How do you grip a surface that mixes oily side chains with charged and polar ones? Covering the oily patches is favourable, but any polar group buried along the way needs a new partner in place of water. That is the problem facing a nanobody at this largely helical site on a DUF2783 domain-containing protein from Cyanobacteriota.

Target: MTEYSQDHYFHLIEQLLQCPSGSEPEVLDQHPELLNPTLVKTLMQVATMMAHQDNQDAAKFLIYVARQLSKELGLYPQISQNEQV

Starting nanobody: EVQLLESGGGLVQPGGSLRLSCAASGFSVGDFAMSWVRQAPGKGPEWVSGISLILGRPYYAASVKGRFTISRDNSKNTLYLQMNSLRAEDTAVYYCARGRGVGEEALNGPRGQGTLVTVSS

Modelled complex:
């Protein structure tokens, strides 16, 4: 298993911040080796830092990307509503 | 309140140099991507150079790479553009812009009133 440094994830996150709106999937597809739970975690960490710096636009964008990526990777446990007793 | 105040423009001969400054207030330049954008007479805005948000790296448009150098001084909350080997096509109003990223995204962010650079014999 190849471990990628934080710098690799930061470069991808910068590309996401800089790409035209709607191009985020194309940017992600150029880096399939980084599409993993570590990227989602890193996105949320950077978003938290941006929110603390009062950069709300960057924070909201990164949270959105992290949520969409989590769905595509299946990282949310698929919790059926606890309809089963 | 966010304010950006550009200065340092003027008339210069081809091959000459100018240094532009952008004094920012109401936010810290280190917390945003910061760019220089220019608009030549009768043309749309063009992104020139920027410092990225996450890594703080300088980026340049192909038309200015090797001739222009962007920098910032966070302690003075100021962005700079050193312009060398100026050409007639560099004639434009130069704006300092704040955004989440450099490149074309920077064209949509807040910017100052601009400073005129005229390159002419």
């Amino acid at each position: 298993m190849t471990e990628y440094s934080q710098d690799h994830y930061f470069h991808l996150i910068e590309q996401l911040l800089q790409c035209p709106s709607g191009s985020e999937p194309e940017v992600l597809d150029q880096h399939p080796e980084l599409l993993n739970p570590t990227l989602v975690k890193t996105l949320m960490q950077v978003a938290t830092m941006m929110a603390h710096q009062d950069n709300q636009d960057a924070a909201k964008f990164l949270i959105y990307v992290a949520r969409q990526l989590s769905k595509e990777l299946g990282l949310y446990p698929q919790i059926s509503q606890n309809e089963q007793v | 309140e966010v304010q950006l105040l550009e200065s340092g423009g003027g008339l210069v001969q081809p091959g000459g140099s100018l240094r532009l400054s952008c004094a920012a207030s109401g936010f810290s330049v280190g917390d945003f991507a910061m760019s220089w954008v220019r608009q030549a007479p009768g043309k749309g805005p063009e992104w020139v150079s920027g410092i990225s948000l996450i890594l703080g790296r300088p980026y340049y448009a192909a038309s200015v790479k090797g001739r222009f150098t962007i920098s910032r001084d966070n302690s003075k909350n100021t962005l700079y553009l050193q312009m060398n080997s100026l050409r007639a096509e560099d004639t434009a109003v130069y704006y300092c812009a704040r955004g989440r990223g450099v490149g074309e995204e920077a064209l949509n962010g807040p910017r100052g009133q601009g400073t005129l650079v005229t390159v002419s014999s």

All structures and binding effects here come from computer prediction, with nothing measured at the bench. Each variant is compared with the parent, the best design so far. Replacements are always in the binder, target residues are labelled as such, and numbering runs sequentially along each chain.

Would S52G/R100V make the binder better? S52 in CDR2 hydrogen-bonds to target E14, while R100 in CDR3 bonds to the target's L17 backbone and lies against its L17 and F61.

Result: Probably not; it looks much worse. No reliable binding arrangement emerges. Both replacements remove hydrogen-bonding side chains, so either could be responsible.

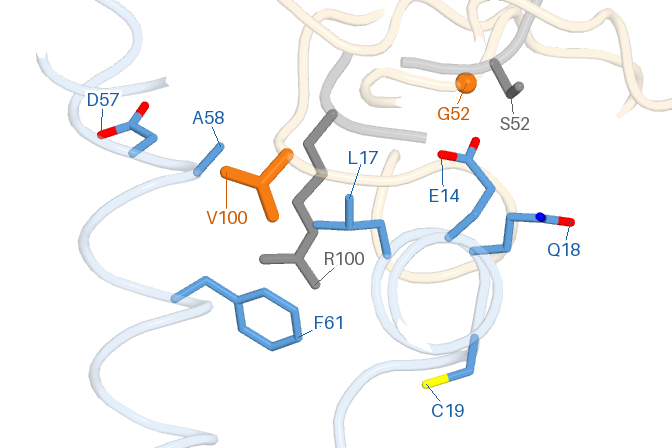
R100V and S52G near target E14, L17 and F61, with old side chains gray, new ones orange and target residues blue. Only one of the repeated predictions is pictured each time, with dashes for its possible hydrogen bonds; a bond that most other predictions lack is treated as absent in the text.

How does L53G/V102L affect recognition of the target? L53 touches target M50, and V102 meets target Q18 through packing and a backbone hydrogen bond.

Result: Predicted recognition suffers badly. The binder's placement becomes uncertain, perhaps because glycine leaves a gap or leucine crowds its neighbours.

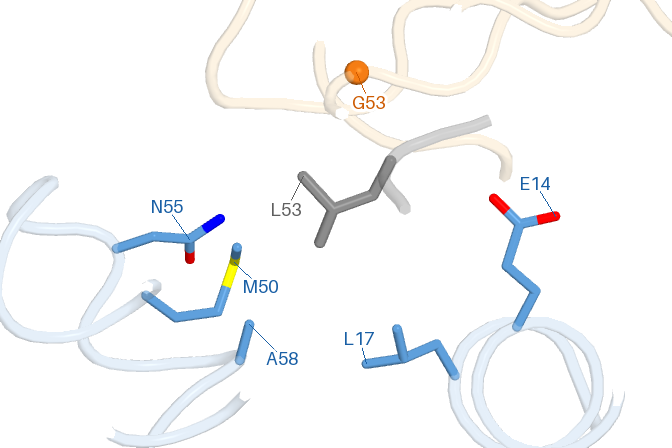
L53G overlaid on the parent's pose, near target L17 and M50.

Does D31N/L53V help or hurt? D31 in CDR1 touches target Q53 and makes a backbone hydrogen bond to target N55; L53 rests on target M50.

Result: It helps greatly in the prediction, and becomes the parent. Both new residues keep those contacts, and binder I54 now reaches target I13 and V46. Smaller valine may let CDR2 settle closer, though removing aspartate's charge could also matter.

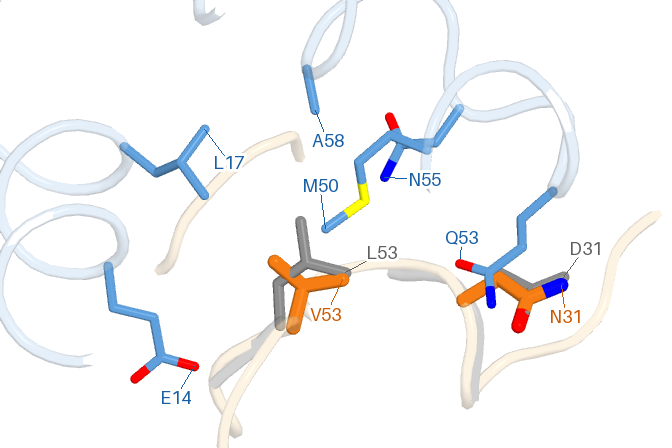
L53V and D31N near target M50, Q53 and N55.

What does V53P/R100K do to the strength of the complex? V53 touches target M50; R100 contacts target L17, A58 and F61.

Result: Nothing notable is predicted, so the parent stays. Lysine keeps arginine's contacts, including the bond to target L17's backbone, suggesting that another long, positive side chain can serve. Proline touches target E14 and M50, while binder I54 loses target L17.

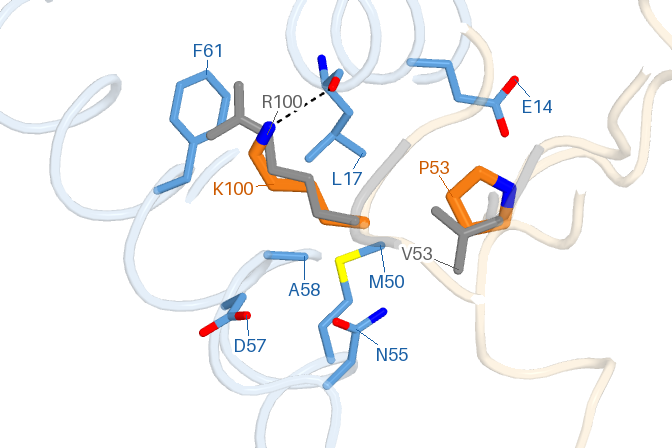
R100K and V53P near target L17, M50 and F61.

Can I order N31Q/S52H without worrying about losing binding? N31 contacts target Q53 and N55, and S52 hydrogen-bonds to target E14.

Result: No, binding is expected to drop sharply. No convincing complex forms. Both side chains grow, so crowding is plausible.

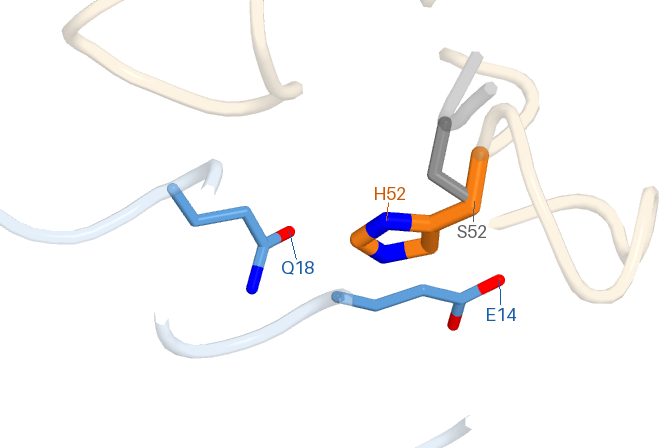
S52H near target E14 and Q18.

Would F32H/L55H improve the binder? F32 touches target N55, and L55 lies across target F10, H11 and E14.

Result: Probably not; it looks worse. H32 keeps its contact, while H55 gains a hydrogen bond to target E14 but packs only against target F10. Lost nonpolar coverage may outweigh the polar gains, which include a salt bridge from binder R100 to target E24.

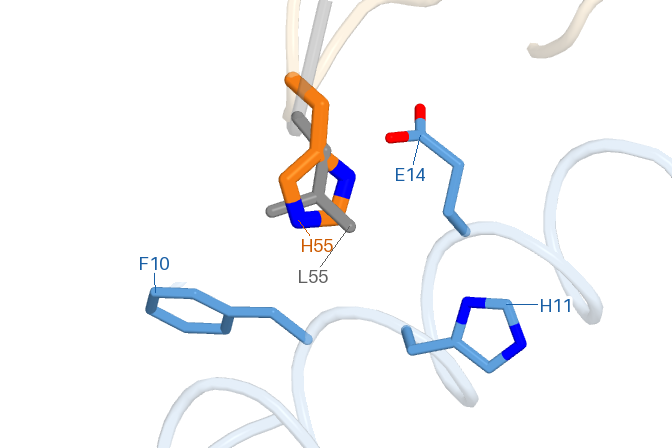
L55H near target F10, H11 and E14.

What happens to recognition with S52G/R57T? S52 hydrogen-bonds to target E14, and R57 to target H11.

Result: Predicted recognition improves, and this variant becomes the parent. The new residues only graze the target, but binder Y59 and the V53 backbone gain hydrogen bonds to target E14. Smaller side chains may make room for these alternative partners.

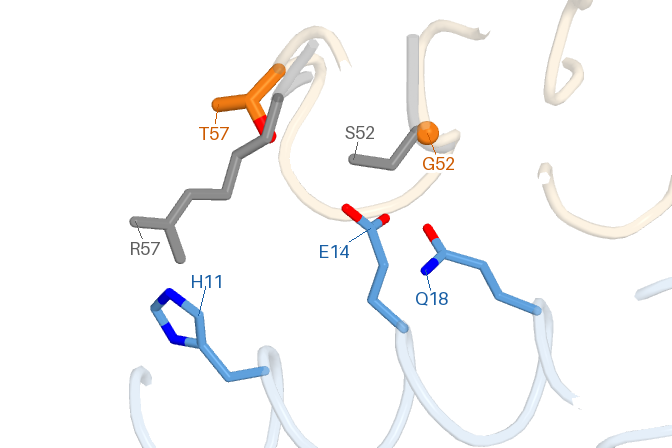
S52G and R57T near target H11, E14 and Q18.

Is V53N/R100M a help or a hindrance? V53 contacts target E14 and M50, and R100 bonds to the backbone of target L17 and C19.

Result: A large hindrance, as modelled. N53 hardly reaches the target. M100 lies against target D57, A58 and F61 but loses the backbone bonds. Each replacement seems mismatched: polar beside a methionine, nonpolar beside backbone carbonyls.

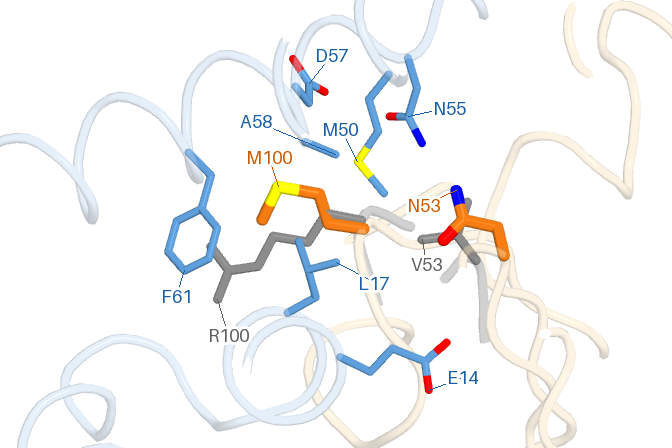
R100M and V53N near target L17, M50 and F61.

How does V53R/G101Y change the strength of the complex? V53 sits against target M50, while G101 only brushes target L17 and Q18.

Result: It is predicted to weaken it greatly. The binder finds no dependable position, possibly because there is too little room for such large side chains.

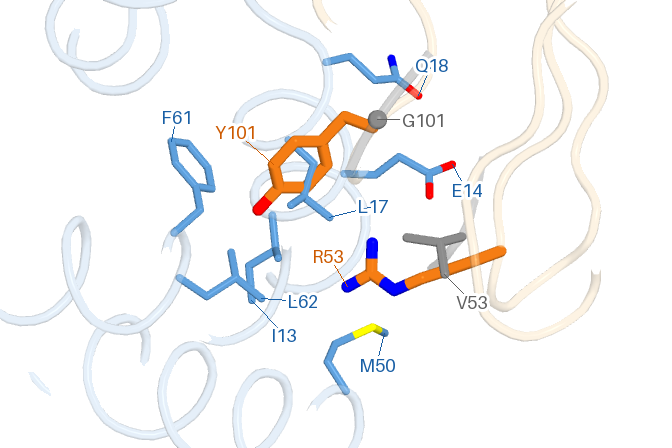
V53R and G101Y overlaid on the parent's pose, near target L17, Q18 and M50.

Can I order V53I/L55G and expect to keep binding? V53 contacts target E14 and M50; L55 covers target F10, H11 and E14.

Result: No, predicted binding falls steeply. Isoleucine preserves valine's contacts, whereas G55 holds none consistently, making the missing leucine the likelier cause.

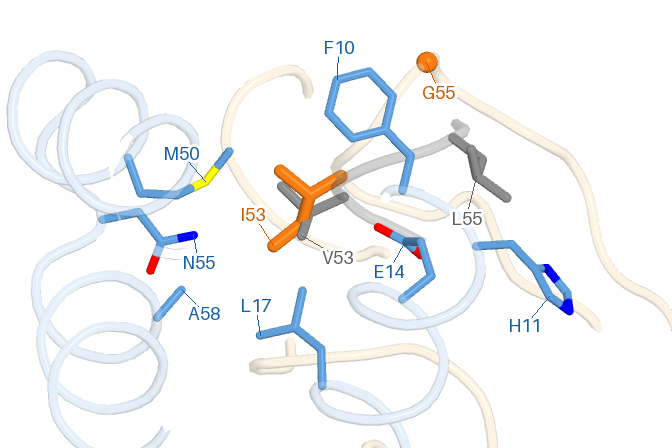
V53I and L55G near target F10, H11, E14 and M50.

Would G52R/L55I make a better binder? G52 skims target E14 and Q18, and L55 spans target F10, H11 and E14.

Result: Probably not; it looks worse. Isoleucine retains leucine's contacts. R52 now leans on target E14, which binder Y59 releases, so arginine may displace a better partner despite some added packing elsewhere.

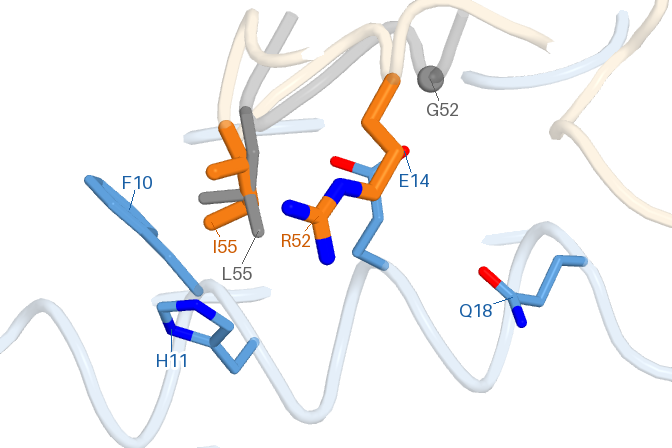
L55I and G52R near target F10, H11, E14 and Q18.

How well is the target recognised after V53M/I54M? V53 touches target M50, while I54 nestles among target F10, I13, E14, L17 and M50.

Result: Far less well, in the prediction, with no trustworthy placement. Methionine is hydrophobic too, so the compact, branched shape of one or both original residues may matter.

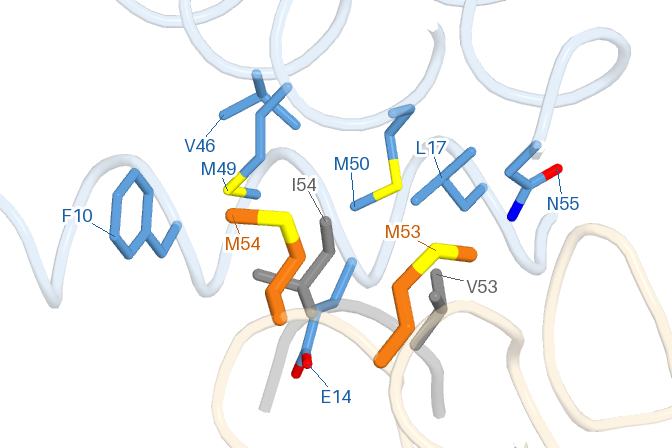
I54M and V53M near target F10, L17 and M50.

Does R100L/E105F help or hurt? R100 bonds to the backbone of target L17 and C19; E105 lightly touches target L17, Q18, C19 and S21.

Result: It hurts predicted binding severely, leaving the geometry unresolved. Leucine's side chain cannot donate arginine's hydrogen bonds, which may explain this, although phenylalanine could contribute.

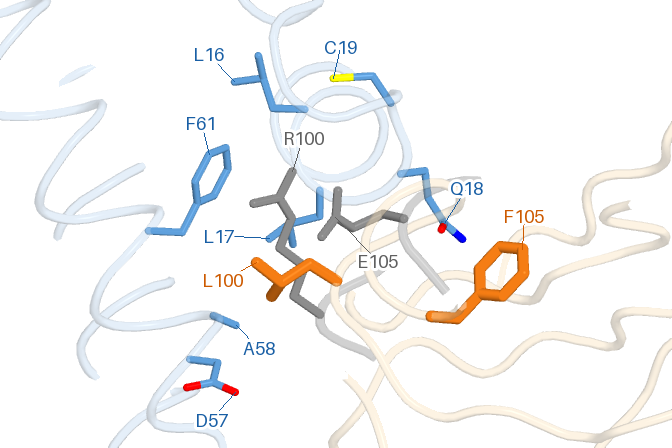
R100L and E105F near target L17, Q18, C19 and F61.

What does I54G/R100V do to the complex? I54 sits in the patch around target F10, I13 and L17, and R100 runs along target L17, A58 and F61.

Result: The computed complex is much weaker and has no clear arrangement. Trimming two well-connected side chains probably removes too much interface, though their effects cannot be separated.

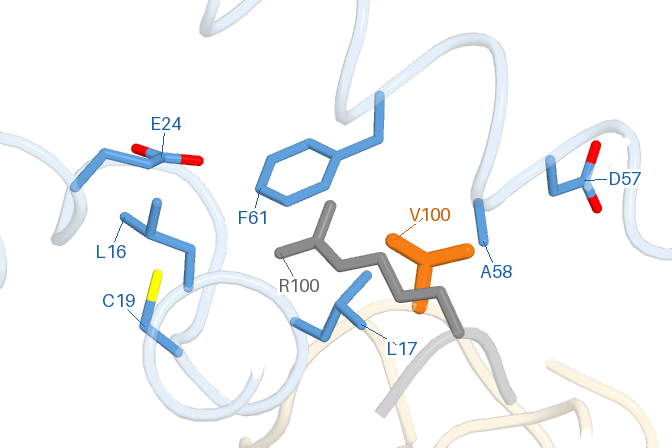
R100V near target L17, C19, A58 and F61.

Could I order S28T/G30S without sacrificing binding? Neither CDR1 residue has a lasting contact with the target.

Result: Yes, binding is predicted to improve, and this becomes the parent. T28 and S30 make no lasting contact either, so the contacts do not explain the gain.

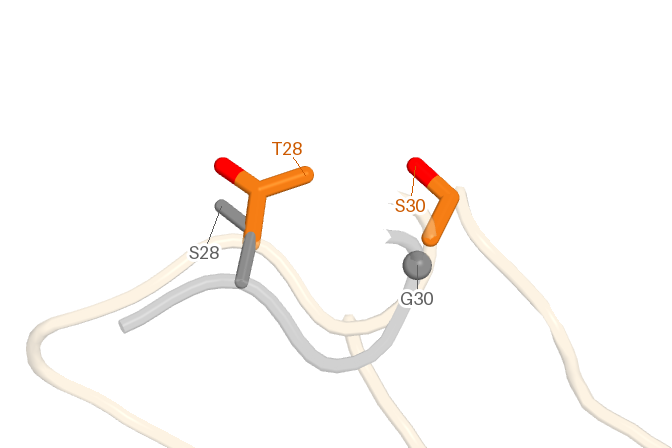
S28T and G30S, with no target residue close enough to draw.

Would the binder be better with L55I/Y59P? L55 contacts target F10, H11 and E14, and Y59 hydrogen-bonds to that same glutamate.

Result: Probably not; it looks far worse. Isoleucine again keeps the contacts, but P59 loses touch with the target. Losing tyrosine's bond, or distorting the backbone with proline, is the likelier explanation.

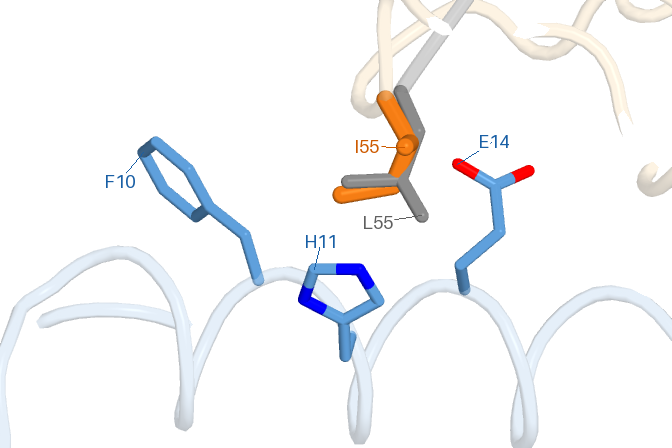
L55I near target F10, H11 and E14.

What is the effect of N31S/G101N on recognition? N31 touches target Q53 and bonds to its backbone; G101 grazes target L17 and Q18.

Result: Modelled recognition suffers greatly. S31 keeps the backbone bond to target N55 but loses target Q53, and N101 finds no stable partner. Binder R100 and V102 lose some packing and CDR2's hydrogen bonds rearrange, suggesting a wider disturbance.

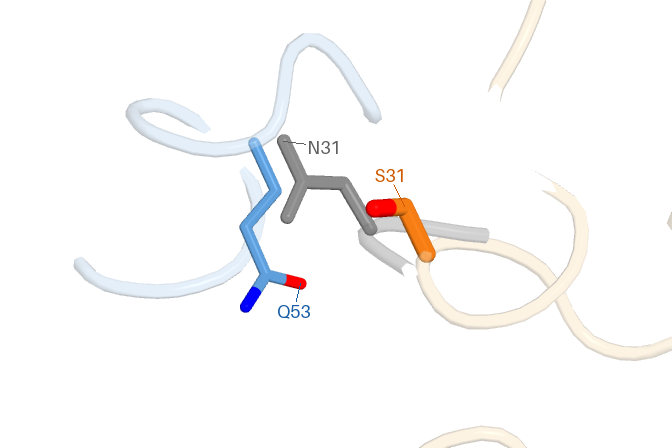
N31S near target Q53.

Does I54H/T57Y help or hurt binding? I54 contacts target F10, I13, E14 and L17, while T57 scarcely meets target E14.

Result: It is predicted to hurt a great deal, and no credible docking emerges. Polar histidine may suit the oily patch poorly, or tyrosine may crowd the loop.

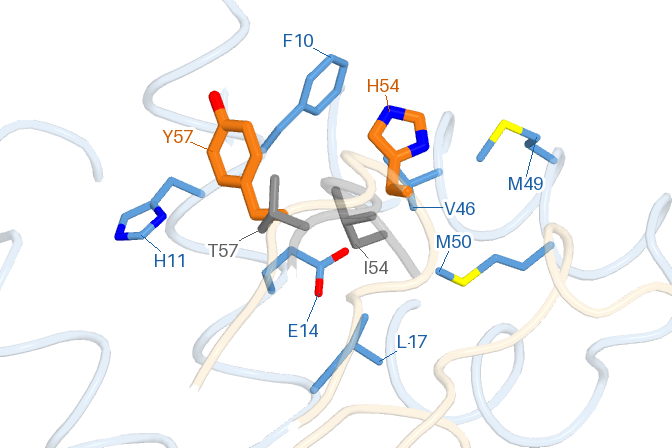
I54H and T57Y near target F10, H11, E14 and L17.

The best design overall carries S28T/G30S/D31N/S52G/L53V/R57T. It is predicted to be far better than the start, with a confidently modelled interface.

Final nanobody: EVQLLESGGGLVQPGGSLRLSCAASGFTVSNFAMSWVRQAPGKGPEWVSGIGVILGTPYYAASVKGRFTISRDNSKNTLYLQMNSLRAEDTAVYYCARGRGVGEEALNGPRGQGTLVTVSS

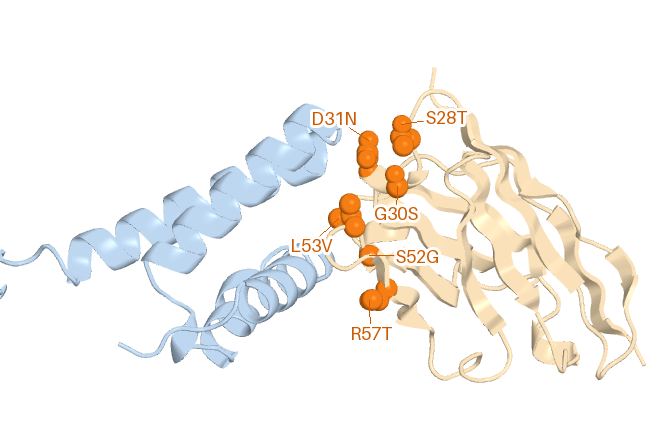
The final complex, with the target pale blue, the binder pale orange and side chains that differ from the start as orange spheres.

What does this target want? The predictions favor a hydrophobic CDR2 tip: compact V53 against target M50, I54 among target F10, I13 and L17, and L55 over target F10 and H11. The backbone of that tip joins binder Y59 in hydrogen-bonding to target E14, an arrangement favored with small residues at binder positions 52 and 57.

Around this core, they favor a long, positive hydrogen-bond donor at binder position 100, arginine or perhaps lysine, reaching the target's L17 backbone. Binder N31 and F32 cover target Q53 and N55, and V102 meets target Q18. Because replacements came in pairs, individual blame is tentative, but the predictions argue against bulk at binder positions 52 and 101, glycine or polar side chains at 53 to 55, and purely hydrophobic residues at 100.